Design review of a nanobody against a LAMTOR3 homolog

The target was the Ragulator complex protein LAMTOR3 homolog from Dictyostelia, possibly one domain of it.

Target sequence: MEKVDEFLEYIKVSILDKSIVDTSLILSDRDGFVLGKIIDKSSSADNVIDNSLISTFSSATDQASKLHAGNNKSIVSFFEDRIIVHINVSNVILSIITDTESNVGLILGSQDDLIRSLTSLSNSIQSDIQDM

Starting nanobody, numbered sequentially along the chain: EVQLVESGGGLVQPGGSLTLSCAASGFTFSKYLSAWYRQAPGKKRELVAGILPNGFIPYDDSVKGRFTISRDNAKNSVYLQMNSLRAEDTAVYYCARLVRESPYVYYKVWGQGTLVTVSS

The predicted pose of the binder on its target:
Amino acid sequence: MEKVDEFLEYIKVSILDKSIVDTSLILSDRDGFVLGKIIDKSSSADNVIDNSLISTFSSATDQASKLHAGNNKSIVSFFEDRIIVHINVSNVILSIITDTESNVGLILGSQDDLIRSLTSLSNSIQSDIQDM
Amino acid sequence: EVQLVESGGGLVQPGGSLTLSCAASGFTFSKYLSAWYRQAPGKKRELVAGILPNGFIPYDDSVKGRFTISRDNAKNSVYLQMNSLRAEDTAVYYCARLVRESPYVYYKVWGQGTLVTVSS
Repeated sequence: MEKVDEFLEYIKVSILDKSIVDTSLILSDRDGFVLGKIIDKSSSADNVIDNSLISTFSSATDQASKLHAGNNKSIVSFFEDRIIVHINVSNVILSIITDTESNVGLILGSQDDLIRSLTSLSNSIQSDIQDM
Repeated sequence: EVQLVESGGGLVQPGGSLTLSCAASGFTFSKYLSAWYRQAPGKKRELVAGILPNGFIPYDDSVKGRFTISRDNAKNSVYLQMNSLRAEDTAVYYCARLVRESPYVYYKVWGQGTLVTVSS
């Protein structure tokens, strides 16, 4: 079993599904390379997040971190058809896709648990990313 | 074309027991997530129990000690043993599993659900 896949399953089931079941997850590096993903909706979630969008979030979080409020941790985007929460942890980005009727506050309430889990994973895979 | 078929739902009295089954066809991915969810009337779908590949088995707090999830890899089936049933356990129960499409892409597949009614 791949460690990234096991971690994504744990985060999905043990953290997110306790709050909001209808979520899709994409874990990527800052350049938009997908490390793993779990799609819970139809192919539209698979088409929403691509390298271009992830690179845009990386740039946005870098610029936001220059605002002298510390490092930007997350960005929430409210689209007509979905909501996307991007969480920046070290050199990886977790993108959570859910529908517009979801209570995003529950996802944000899980943010500390998500960041803690992702920090441990990020440290574990840091050297593997550089070898790519 | 993975299909999940739940069975074993029905009407049961409070305090009773029921075993739900989920058979998968078209594919055999025994090592990935298998889980049961439920949706009560007017409520959101919620996790009941899951089996993760590394053996971790999360349960919702409200069912701990009463429900047991298990799987039979030879039959490509997942089970939910429900004991000491209560009225609040009334819901449509859904089986879900992860299906690997490619090395890093997984899709969560849902069954159509089986109704459990706990009533006098």

Every structure and every change in binding described here was predicted by computation, and none was measured.

With the binder swap L98Y, the complex was predicted to form less readily than with the starting design, which remained the incumbent. L98, in CDR3, had rested against the target's E9 and I38, between a helix and a strand. The variant could not be placed reliably on the target, so its contacts were unknown, but tyrosine may have been too bulky or polar for that space.

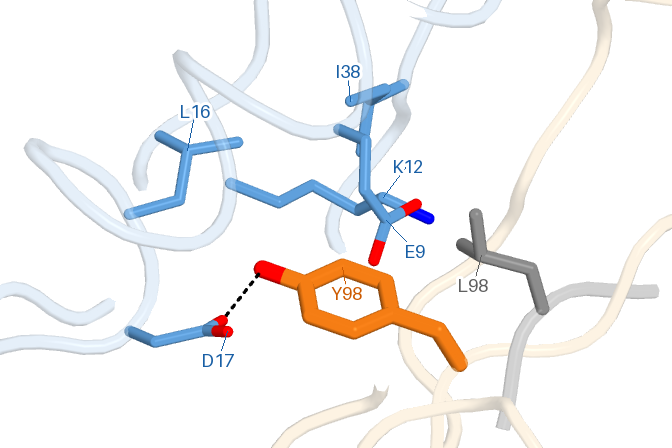
L98Y, with the old side chain in gray, the new one in orange and target residues E9, K12, L16, D17 and I38 in blue. Throughout, dashed lines are the polar contacts of just the one model drawn; a bond that most other predictions lack is treated as absent in the text.

The variant carrying L33N and P58A had a far looser modelled hold than the incumbent. L33 in CDR1 had packed against the target's V13, while P58 in CDR2 only grazed V13 and S14. No dependable arrangement emerged afterward. Putting a polar amide against valine was a plausible cause, although the two swaps could not be separated.

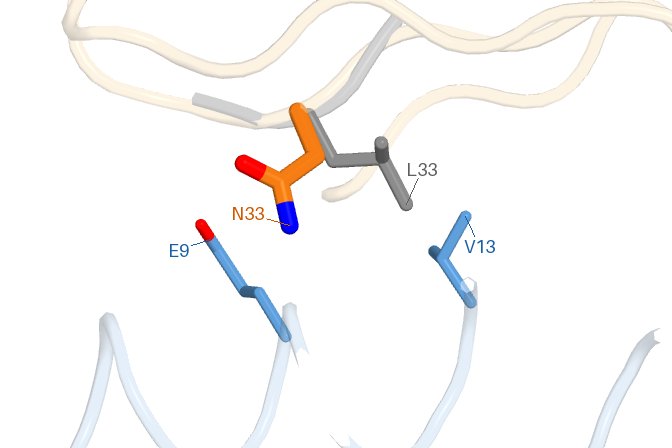
L33N near target E9 and V13, with the variant laid onto the earlier design's pose.

N54K together with V105H also came out far worse in the prediction. N54 in CDR2 had made no lasting contact, whereas V105 in CDR3 had lain against the target's K37, between binder residues that paired with the target's strand. The variant's position was uncertain. Losing valine, which favors strands, may have disturbed that pairing, but the new lysine could also have contributed.

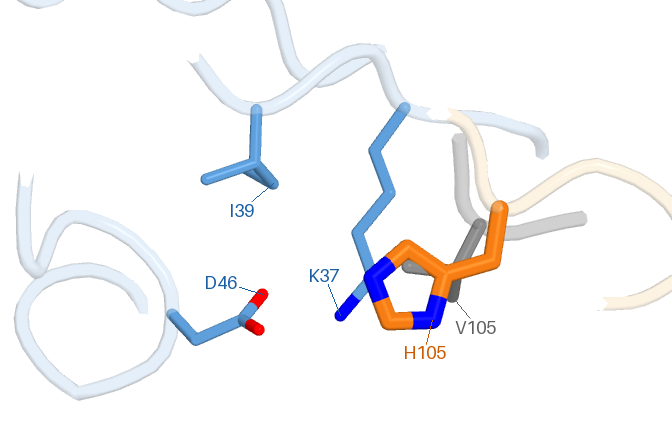
V105H with target K37, I39 and D46.

Y106S seemed not to matter for predicted binding and was not kept. This CDR3 tyrosine had touched and hydrogen-bonded to the target's D5. Serine gave up both contacts but preserved the backbone hydrogen bonds to target K37 and I39. Meanwhile, binder R100 gained a salt bridge to D5, and binder K108 settled against target K12. The ring appeared dispensable, perhaps because the backbone pairing survived and other contacts compensated.

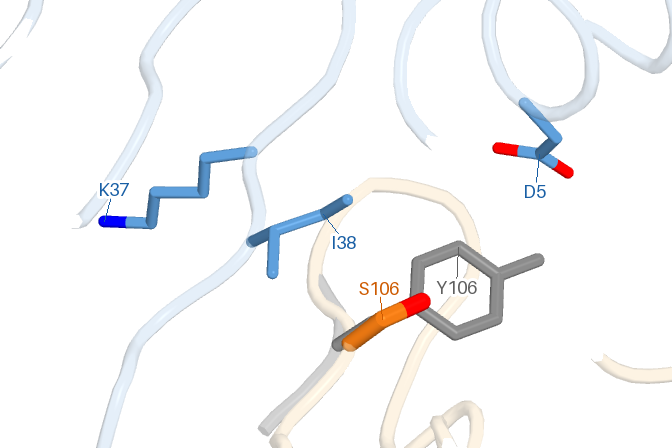
Y106S with target D5, K37 and I38.

Under P58M and V105W, computed affinity fell sharply. The swaps replaced the proline that brushed target V13 and S14 and the valine beside target K37, and left no trustworthy model of the complex. Both new side chains were larger, so crowding was possible at either site.

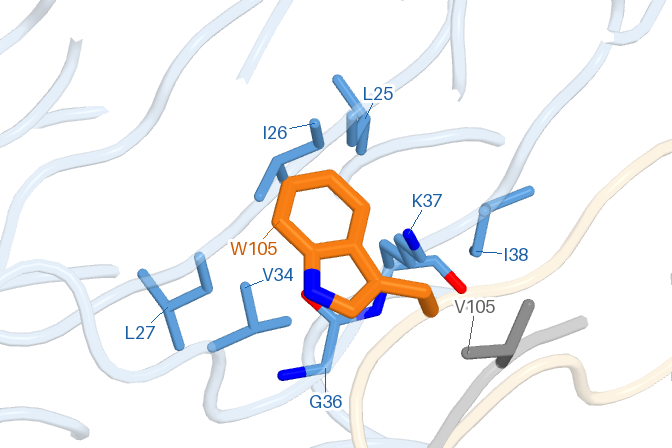
V105W near target residues including V34, G36, K37 and I38, with the variant overlaid on the earlier design's pose.

When K31T and Y106V were introduced, the predicted verdict was impairment. K31 in CDR1 had no steady partner, and Y106 had engaged the target's D5 and its strand. The new contacts could not be established, and the old ones did not explain the result. Since serine had been tolerated at 106, loss of the tyrosine alone was an unconvincing reason.

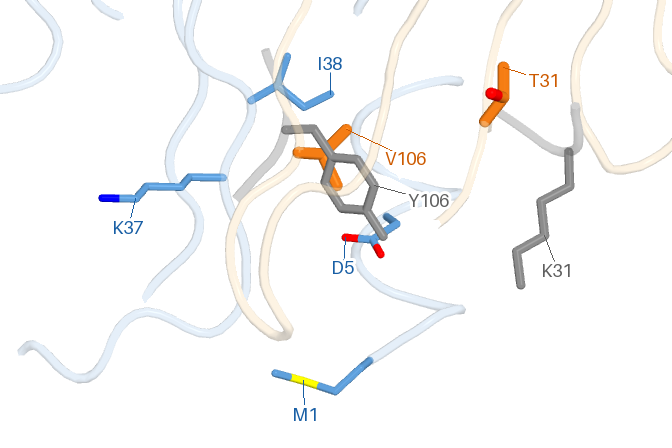
Y106V and K31T with target M1, D5, K37 and I38.

With F56Y and K108N, the complex was expected to form about as readily as before, and the incumbent stood. In CDR2, Y56 leaned on target Y10 as phenylalanine had. In CDR3, K108 had formed a salt bridge with target D17 and touched D40, but it also sat near the like charge of K12. Asparagine shed all of these and retained the backbone bond to I39, so relief of repulsion may have offset lost attraction. Elsewhere, binder L33 and Y106 gained contact with target E9 and I38 respectively, while binder L52 left E9 and W110 lost its hydrogen bond to D40.

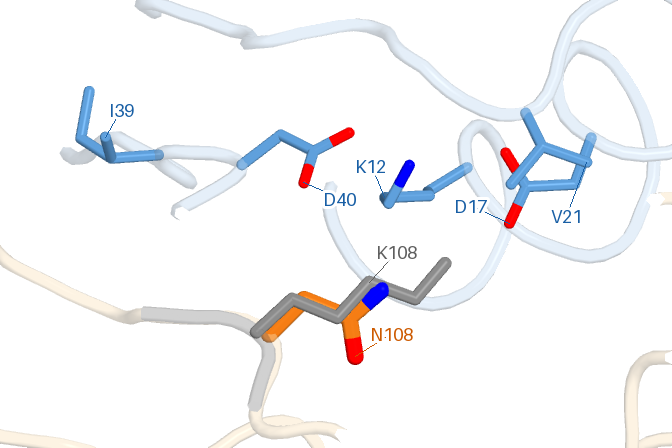
K108N with target K12, D17, V21, I39 and D40.

Judged against the incumbent, the R100Y variant had a looser predicted hold. R100 in CDR3 had no consistent target contact in the incumbent, and the variant's placement was unresolved, so the contacts offered no direct explanation. The salt bridge to target D5 seen with Y106S suggested that a positive charge might be useful near this acidic helix.

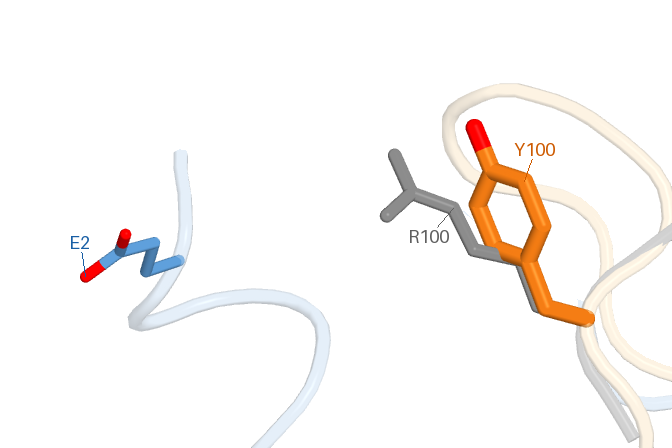
R100Y with target E2.

Y32L was computed to be about equivalent to the incumbent and was set aside. Tyrosine and leucine at this CDR1 position both merely skimmed the target's E9, which probably left little to gain or lose.

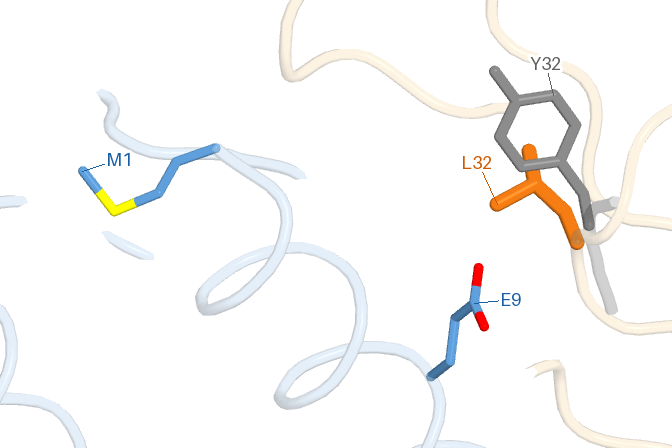
Y32L with target M1 and E9.

P58F appeared to hurt predicted binding. Proline had made only glancing contact with target V13 and S14, and no reliable bound structure was obtained with phenylalanine. Alanine and methionine had also been part of losing variants, so a role for proline in shaping the backbone would fit all three better than crowding alone, although only this variant isolated the position.

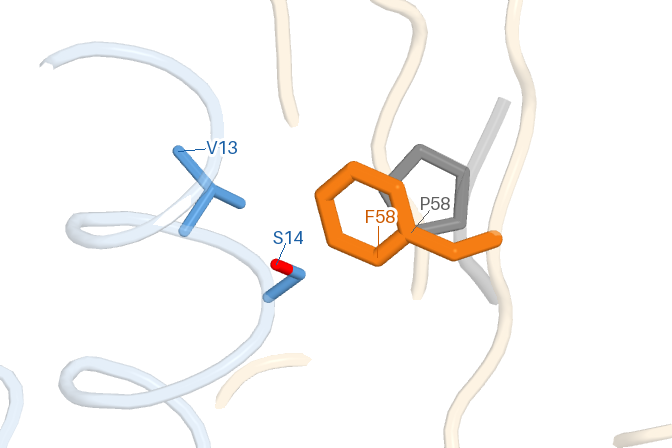
P58F with target V13 and S14.

Under Y107E and K108L, predicted affinity rose greatly, and this variant became the incumbent. In CDR3, Y107 had rested on target I39, whereas E107 lay against K41 and formed a salt bridge with it. L108 kept the backbone bond to I39 and the packing against D40, giving up both the salt bridge to D17 and the like-charge encounter with K12. Binder L33 added packing and a backbone hydrogen bond to target E9, and framework R45 reached target V21. Unlike the earlier asparagine, leucine removed the charge while still touching D40. That may have helped, as may the new charge pair at 107, but neither swap was tested alone.

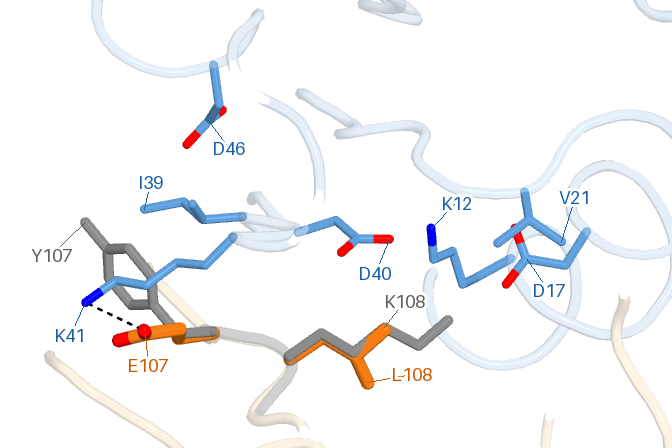
K108L and Y107E with target residues including K12, D17, I39, D40 and K41.

When P58F was introduced into this new incumbent, the computed verdict was severe impairment. P58 now sat against target V13, and replacing it again left the binding arrangement uncertain. The fuller proline contact may explain why the penalty was larger this time.

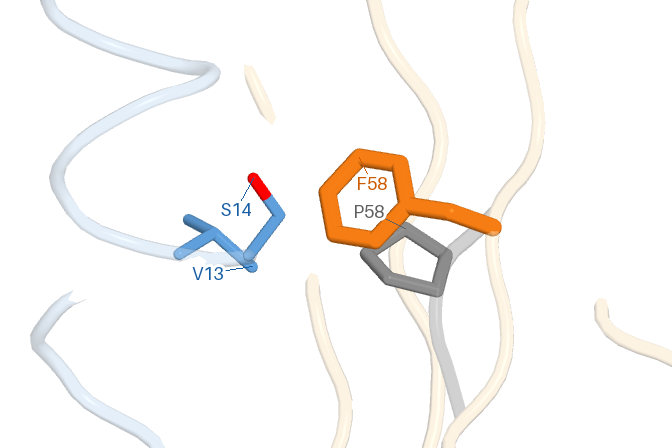
P58F in the updated design, with target V13 and S14.

After Y104V, the complex was predicted to form more readily, and the swap was carried forward. At this CDR3 position, both residues touched target L35 and made a backbone hydrogen bond with K37, so the contacts did not account for the gain. Valine's preference for an extended backbone may have steadied the strand pairing.

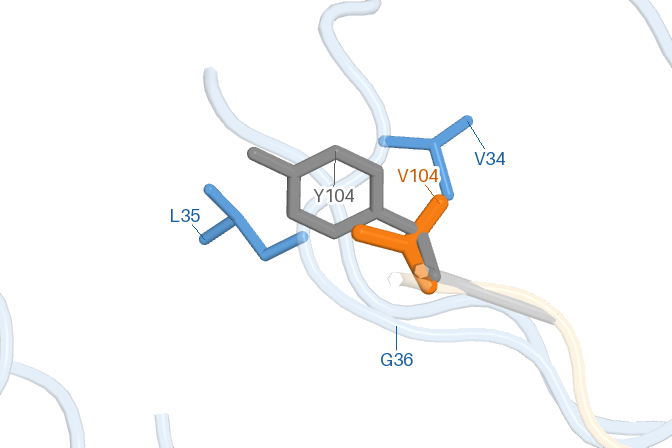
Y104V with target V34, L35 and G36.

The variant combining P53S and Y106L had a firmer modelled hold and replaced the incumbent. In CDR2, P53 had simply touched target E9, whereas serine hydrogen-bonded to it through both side chain and backbone. Proline has neither a hydroxyl nor a backbone NH to offer a carboxylate. L106 lost the hydrogen bond to target D5 but still touched it, added packing against I38 and preserved the strand pairing. Binder K31 gained a salt bridge to target E6, and binder Y32 gained packing and a hydrogen bond with D5. In exchange, binder L47 left target V13, and binder L52 and F56 left target Y10. Closer engagement of the helix's acidic residues may have outweighed those losses, though neither swap could be credited separately.

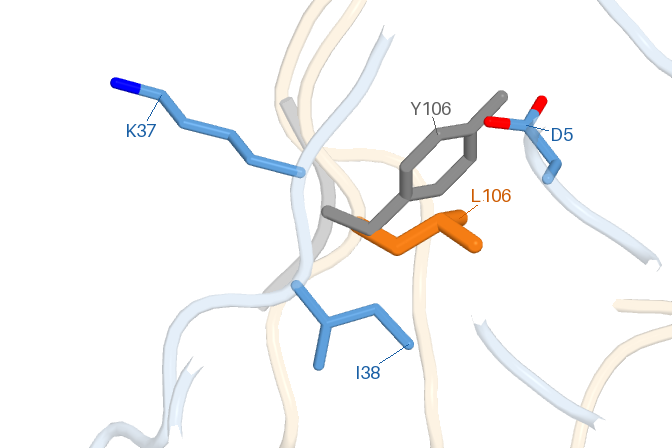
Y106L with target D5, K37 and I38.

N54H was predicted to be about level with the incumbent and was not adopted. Asparagine at this CDR2 position had only brushed target E9, and histidine made no persistent contact, consistent with a site at the edge of the interface.

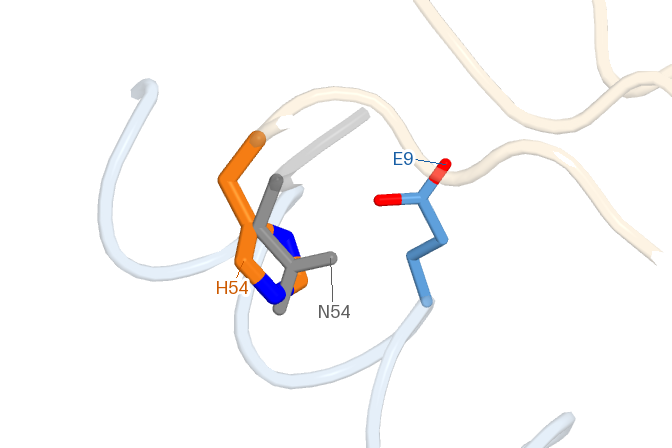
N54H with target E9.

The best design overall carried P53S, Y104V, Y106L, Y107E and K108L. It was predicted to bind far better than the starting nanobody, and its interface was modelled with confidence.

Final sequence: EVQLVESGGGLVQPGGSLTLSCAASGFTFSKYLSAWYRQAPGKKRELVAGILSNGFIPYDDSVKGRFTISRDNAKNSVYLQMNSLRAEDTAVYYCARLVRESPVVLELVWGQGTLVTVSS

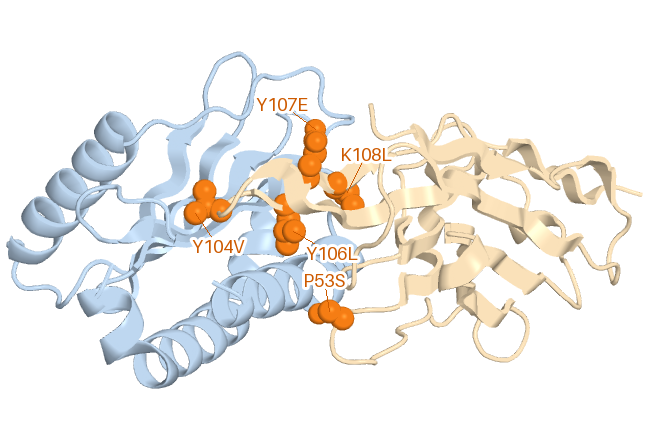
The whole final complex, with the target in pale blue, the binder in pale orange and the side chains that differ from the start as orange spheres.

The predictions favored a binder whose CDR3 ran alongside the target's strand, with backbone hydrogen bonds from positions 104, 106 and 108 to target K37 and I39. Aliphatic side chains suited this stretch: in the final model, binder V104, V105, L106 and L108 met target V34, K37, I38 and D40 respectively. Glutamate suited position 107 beside target K41, although its salt bridge did not persist in that model. The support for L106, E107 and L108 came from paired swaps.

Along the target's helix, the predictions favored positive charges and hydrogen-bond donors facing the acidic residues, with binder K31 at target E2 and E6, Y32 and R100 at D5, and S53 at E9. Binder leucines 33 and 52 covered target V13, and leucine 98 met I38. The framework aromatics Y37 and W110, never varied, flanked target V21 and hydrogen-bonded to D17 and to D40 and S42 respectively.

The predictions argued most directly against tyrosine at binder position 98 or 100 and phenylalanine at 58. With less certainty, because the swaps came in pairs, they also disfavored other replacements of P58, a polar residue at 33, a large ring at 105, and K31T combined with Y106V.